User: A tryptophan juts from a loop of my target, a YezG family immunity protein from Psychrobacter. How is this nanobody modelled against the site around it?

Target: MSASKVKEIQQQIAYWIFEHAPRNWSKCCIYMELLLIDGDMDNSWTTVWFDSNNKEMIDIEISALNESNMKELFVDLNNVIAEIDDRWTTCKMKVTSDGKYNFDFGYDRPPRLKWETADDLLYHPDYENF

Starting nanobody: EVQLVESGGGQVETGGSLRLSCQASGSVSSIQFNAWFRQRPGKEREFVATISVSTGRTTYGSSVKGRFTISRDNAKSTVYLQMNSLKPEDTAVYYCYANLGRYDSWGQGTQVTVSS

Structure prediction before any mutation:
């Protein structure tokens, strides 16, 4: 049951990305940090879009409501996975315009939410190589 | 985008208090967390405090914990830094920061000078 729900939520996240994709996109990369503390889920995320020439698209606007819906799906995914496995703290998600997607979960200290240095607060993974 | 304007800096004696304010404008709903950084004379910019917009959770640099308090008025998109028990080593330019996910926004900075 929970494994089926994991796949269902992942498909919903991918669908959201397709619904909000800008014209001439080739891929979307999402870096998500989630940290559960005292029943509250802290979060930090970055969405990067690439065009058909594999260049980062700048100044892409997505409404806060739409981003909040996507964030809620990642939180649901985090909670459902934690019922059957370890709770992930980081996620690298890639979606390509051909319909393929991948979720890569991490379990170490999330840099932004559990910073050790000032640079951790400003951390970005290498979006080009997701 | 988001513009940040700091205010409330100034000169104060050791042991005194100041309250910094940072007003955000523009695409303020995109802010994920706010922070204060500072740059002391001859030093690199360093972290002071953060506040999560979604949960209100705060974190502090070790040199200011227990003396400084970050807070946020969500309705006004305004971030505050209450600085108590000020020391000469707190003399710095204080910068307001907003994290927008992909991008960062920084204020121009406000000077705080703590005299002996």
């Amino acid at each position: 049951m929970s494994a089926s729900k994991v796949k269902e939520i992942q498909q919903q996240i991918a669908y959201w990305i397709f619904e909000h994709a800008p014209r001439n996109w080739s891929k979307c990369c999402i870096y998500m940090e989630l940290l559960l503390i005292d029943g509250d889920m802290d979060n930090s995320w970055t969405t990067v879009w690439f065009d058909s020439n594999n260049k980062e698209m700048i100044d892409i606007e997505i409404s806060a409501l739409n981003e909040s819906n996507m964030k809620e799906l990642f939180v649901d995914l985090n909670n459902v996975i934690a019922e059957i496995d370890d709770r992930w703290t980081t996620c690298k998600m890639k979606v390509t315009s051909d319909g393929k997607y991948n979720f890569d979960f991490g379990y170490d200290r999330p840099p932004r939410l559990k910073w050790e240095t000032a640079d951790d607060l400003l951390y970005h993974p290498d979006y080009e190589n997701f | 985008e988001v513009q940040l304007v700091e205010s409330g800096g100034g000169q104060v004696e050791t042991g005194g208090s100041l309250r910094l304010s940072c007003q955000a404008s523009g695409s303020v709903s995109s802010i994920q967390f706010n922070a204060w950084f500072r740059q002391r004379p001859g030093k690199e910019r360093e972290f002071v405090a953060t506040i999560s917009v979604s949960t209100g959770r705060t974190t502090y640099g070790s040199s200011v914990k227990g003396r400084f308090t970050i807070s946020r008025d969500n309705a006004k998109s305004t971030v505050y830094l209450q600085m108590n028990s000020l020391k000469p080593e707190d003399t710095a330019v204080y910068y307001c920061y907003a994290n927008l996910g992909r991008y960062d926004s920084w204020g121009q900075g406000t000077q705080v000078t703590v005299s002996s």

Advisor: That is target Trp115, numbering each chain sequentially rather than by an antibody scheme. With the helical Ala118, Leu121 and Leu122, it forms a hydrophobic patch, which binder Phe37, Phe47, Thr50 and Tyr97 cover. The binder's CDR loops also make polar contacts along the target strand from Asp42 to Thr46. All structures and binding outcomes here come from computing and evaluating models, not from measurement.

User: What does the replacement S29F do in the first round?

Advisor: Computed binding goes up, and this becomes the current lead. The CDR1 residue only grazes target Ala64, whether it is serine or phenylalanine, so the contacts do not explain the gain.

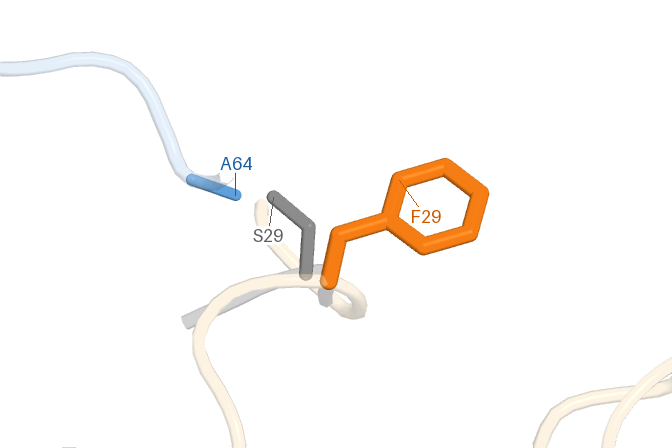
S29F beside target Ala64, with the old side chain gray, the new one orange and target residues blue. Only one of the repeated predictions is pictured each time, with dashes for its possible hydrogen bonds; a bond that most other predictions lack is treated as absent in the text.

User: Keeping Phe29, what about Q32H/S52L/T55G?

Advisor: Computed binding goes down, so the lead stays. In CDR1, His32 still lies against target Trp45 and bonds to its backbone, but lacks glutamine's hydrogen bond to target Ser44. In CDR2, Ser52 and Thr55 both give up hydrogen bonds to target Asp42: Leu52 rests against Asp42 and Leu113 instead, and Gly55 makes no lasting contact. Binder Phe37 and Ser54 lose contacts too. Removing polar partners from this strand plausibly hurts, though no single replacement can be blamed.

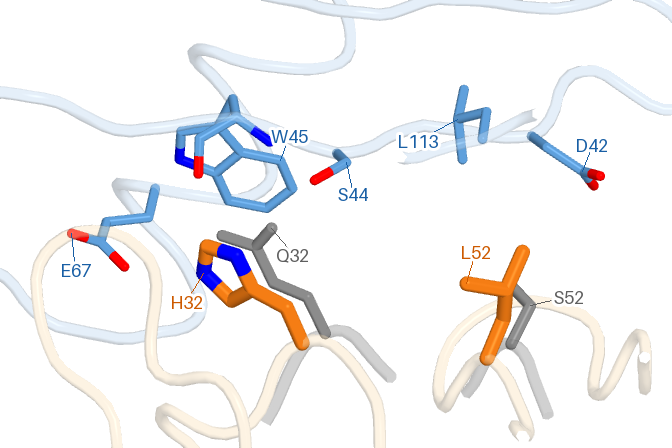
Q32H and S52L with target Asp42, Ser44, Trp45 and Leu113.

User: How does G101Y fare?

Advisor: It sends computed binding down sharply. This CDR3 position keeps its backbone hydrogen bond to target Thr46, and the new ring reaches target Ile62, but neighbouring binder Arg102 no longer rests on Thr46. The loop may need glycine's small size or flexibility to sit well.

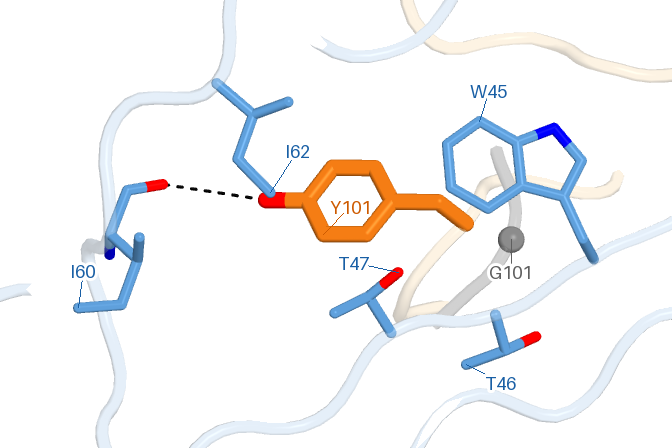
G101Y near target Trp45, Thr46 and Ile62.

User: And Q32M?

Advisor: Computed binding drops a long way. Methionine stays against target Trp45, but cannot reproduce the glutamine amide's hydrogen bonds to Ser44 and the Trp45 backbone. Since the side chains are similar in size, those bonds probably matter.

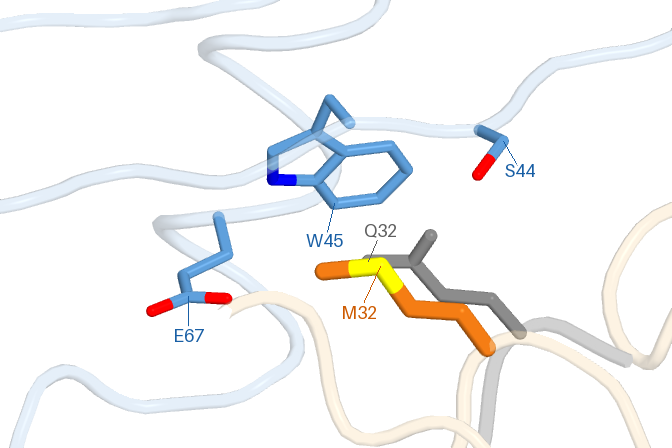
Q32M with target Ser44, Trp45 and Glu67.

User: What happens with D104I?

Advisor: Computed binding falls. Binder Asp104, in CDR3, only brushes target Leu122. Isoleucine settles against it, and binder Tyr97 gains a hydrogen bond to the target Leu121 backbone, but binder Trp106 loses its own contact with Leu122. The new hydrophobic contact may simply displace an existing one.

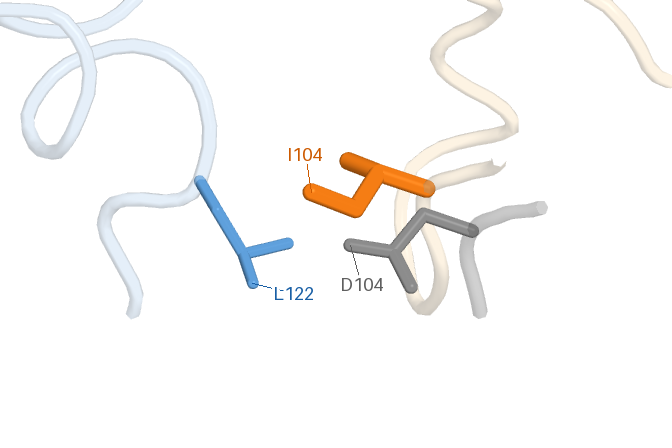
D104I beside target Leu122.

User: What comes of T58A/N99F/D104V?

Advisor: This round takes computed binding up, and all three replacements join Phe29 in the current lead. In CDR3, Asn99 only skims target Ser44 and Leu121, whereas Phe99 lies against target Arg112. Position 58 in CDR2 has no stable target contact before or after, and Val104 has none either. Binder Phe37 loses target Ala118, and binder Trp106 loses Leu122. Aromatic rings pair well with arginine's flat, charged group, so Phe99 is a plausible contributor, but this round does not isolate it.

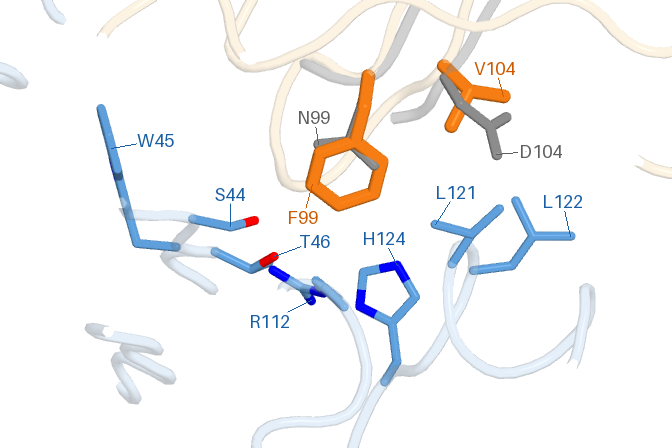
N99F and D104V with target Ser44, Arg112, Leu121 and Leu122.

User: On that lead, what does Q32R do?

Advisor: Computed binding goes down steeply. The modelled complex is too uncertain for its contacts to be read. A longer, charged arginine may not fit where glutamine bonds to target Ser44 and Trp45, but that is conjecture.

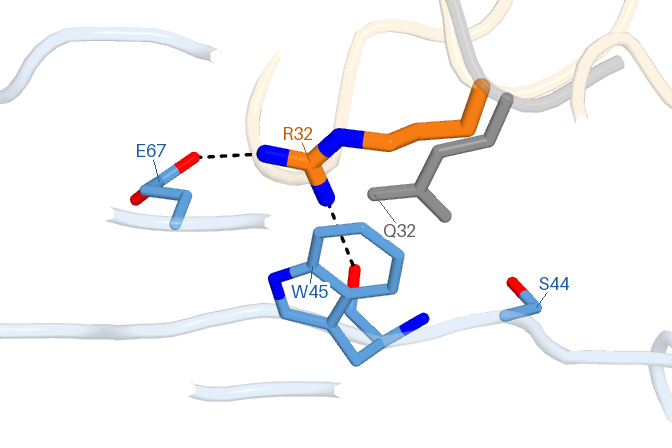
Q32R with target Ser44, Trp45 and Glu67.

User: How about F33I/R57K/R102Y?

Advisor: The result is a large fall in computed binding. Position 33 in CDR1 remains only loosely in touch with the target, and Lys57 in CDR2 meets target Ile37 as arginine does. In CDR3, Tyr102 keeps target Thr46 and Val48, but loses Tyr127 and trades the salt bridge with Glu56 for a hydrogen bond and packing. Losing that charge pair could be costly, although the other replacements and shifts around the hydrophobic patch cloud the cause.

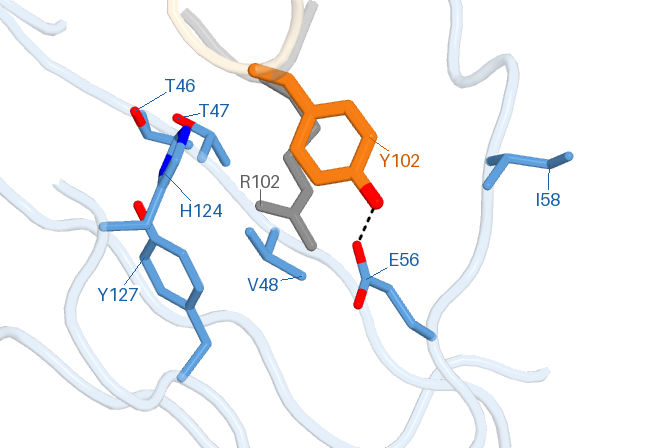
R102Y among target Thr46, Val48, Glu56 and Tyr127.

User: What does F29R give?

Advisor: Computed binding holds about level, and the lead keeps Phe29. Arginine, like phenylalanine, hardly reaches target Ala64. Whatever favors phenylalanine over serine here does not appear to require an aromatic ring.

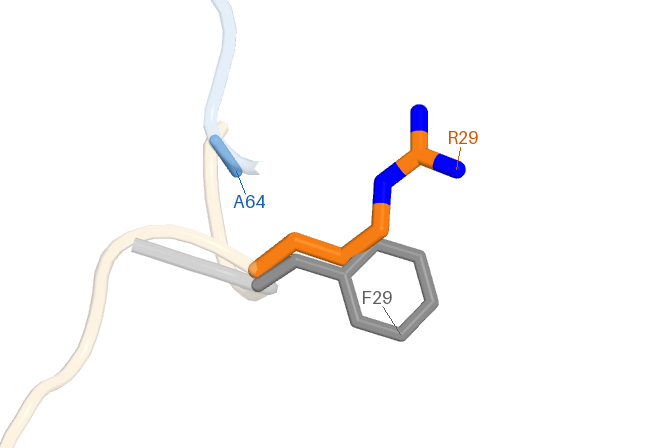
F29R beside target Ala64.

User: And F99M?

Advisor: Computed binding is much lower. Methionine still meets target Arg112, while binder framework residue Phe47 loses target Ala118. A flexible chain may be a poor substitute for a flat ring against arginine, even when the contact survives.

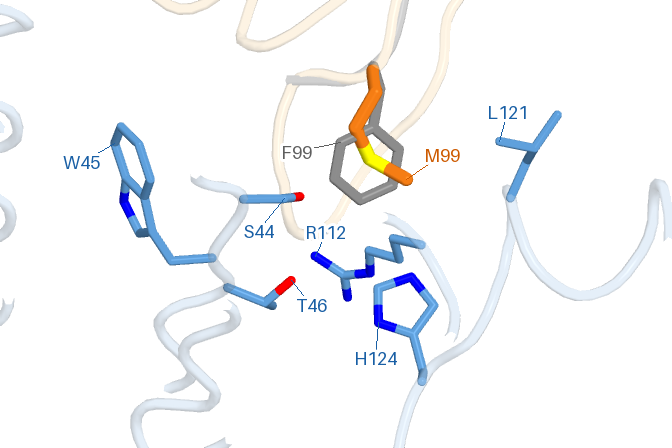
F99M near target Arg112, Leu121 and His124.

User: What about F99V?

Advisor: That also drives computed binding far down. The short, branched valine loses target Arg112 and only brushes Leu121 and Leu122. Contacts rearrange elsewhere: binder Thr50 moves from target Leu121 to Trp115, for instance, and binder Thr59 loses its hydrogen bond to Trp115. Valine seems too small to take over the ring's role.

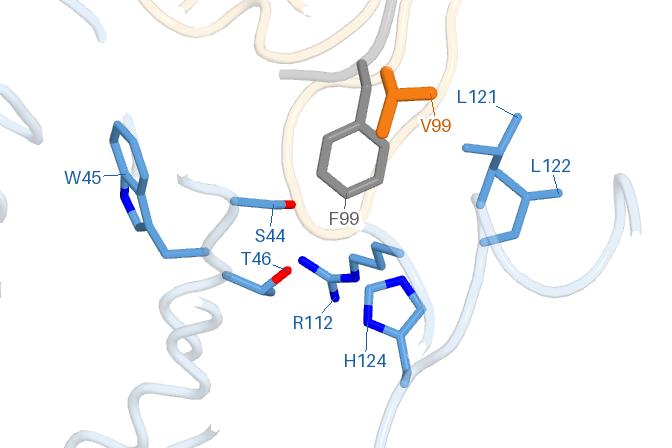
F99V with target Arg112, Leu121 and Leu122.

User: How does S52R turn out?

Advisor: Computed binding is essentially unchanged, so Ser52 stays. Arginine gives up serine's hydrogen bond to target Asp42 and makes only glancing contacts nearby. Meanwhile, binder Arg57 gains a salt bridge to target Asp40 and leans on Asp42, which may compensate.

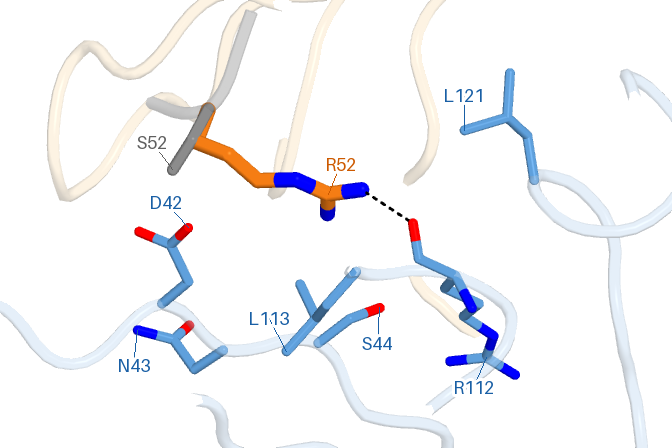
S52R among target Asp42, Asn43, Ser44, Arg112 and Leu113.

User: What is the effect of F29Y/F99P/R102G?

Advisor: Computed binding goes down heavily. Tyr29 gains a hydrogen bond to the target Ile60 backbone, and Pro99 touches target Arg112 while its backbone bonds to Thr46. Gly102, however, has no side chain to hold the salt bridge to target Glu56 or cover Thr46, Val48 and Tyr127. Among other shifts, binder Gln32 loses its bond to target Ser44. Removing both the ring and the arginine from CDR3 probably outweighs the new contacts, though their effects cannot be separated.

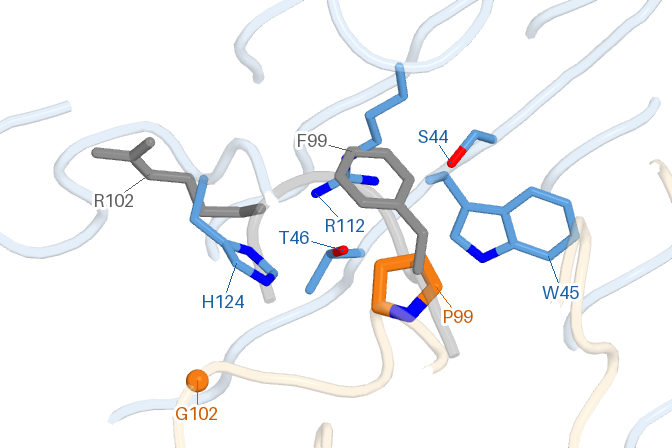
F99P and R102G near target Ser44, Thr46 and Arg112, with the old binder laid onto the new pose.

User: And F99W?

Advisor: Computed binding falls by a wide margin. Tryptophan keeps target Arg112, adds Leu122 and His124, and hydrogen bonds to Ser44. Yet binder Phe47, Ser52 and Thr59 lose contacts with target Ala118, Asp42 and Trp115, respectively. The larger ring may nudge the rest of the interface out of place, so richer local contacts need not improve the prediction.

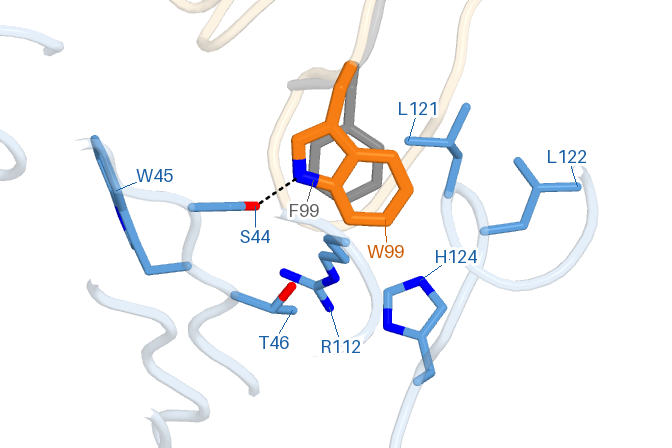
F99W with target Ser44, Arg112, Leu122 and His124.

User: What does F33Y do?

Advisor: Computed binding goes up, and Tyr33 enters the current lead. Phe33 only grazes target Ser44 and Leu121, but tyrosine nestles against Arg112, Trp115 and Leu121 and hydrogen bonds to the Leu121 backbone. The added hydroxyl likely anchors the ring in the patch. Around target Trp115, binder Thr50 and Ser52 gain contact, while Phe47 loses its contact and Thr59 its hydrogen bond.

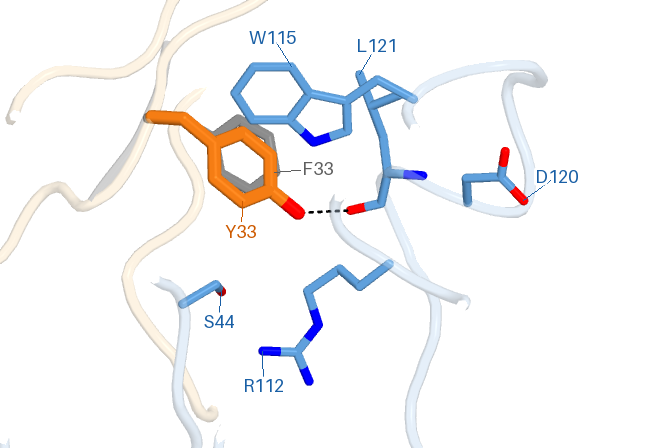
F33Y among target Ser44, Arg112, Trp115 and Leu121.

User: Which design is best overall?

Advisor: The one carrying S29F/F33Y/T58A/N99F/D104V. Its computed binding is far above that of the start, and its interface is predicted with confidence.

Final nanobody: EVQLVESGGGQVETGGSLRLSCQASGSVFSIQYNAWFRQRPGKEREFVATISVSTGRATYGSSVKGRFTISRDNAKSTVYLQMNSLKPEDTAVYYCYAFLGRYVSWGQGTQVTVSS

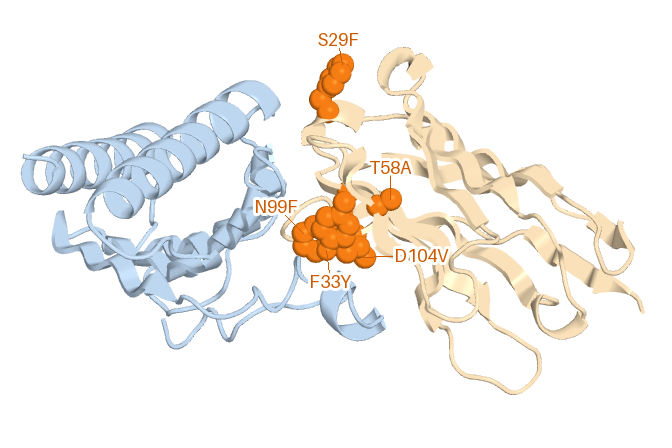
The final complex, with the target pale blue, the binder pale orange and side chains that differ from the start as orange spheres.

User: So what does this target want from a binder?

Advisor: Along the target strand, the predictions favor well-matched polar groups. Binder Gln32 supplies an amide for target Ser44 and the Trp45 backbone, while a small Gly101 bonds through its backbone to Thr46. Next to it, Arg102 offers a positive charge for target Glu56 and a long chain for Val48 and Tyr127, though it is only replaced in combinations. Polar CDR2 residues face target Asp42 and Asn43, with some latitude at position 52.

Around target Arg112, Trp115 and Leu121, the predictions favor aromatic rings of a particular size: tyrosine at binder position 33, able to bond to the target backbone, and phenylalanine at 99. Binder Phe37, Phe47 and Tyr97 cover the adjoining helical patch. At the peripheral position 29, phenylalanine and arginine serve about equally.

They disfavor methionine or arginine at 32, tyrosine at 101, isoleucine at 104, and methionine, valine or tryptophan at 99, along with combinations that remove Arg102 or strip several hydrogen bonds from the strand.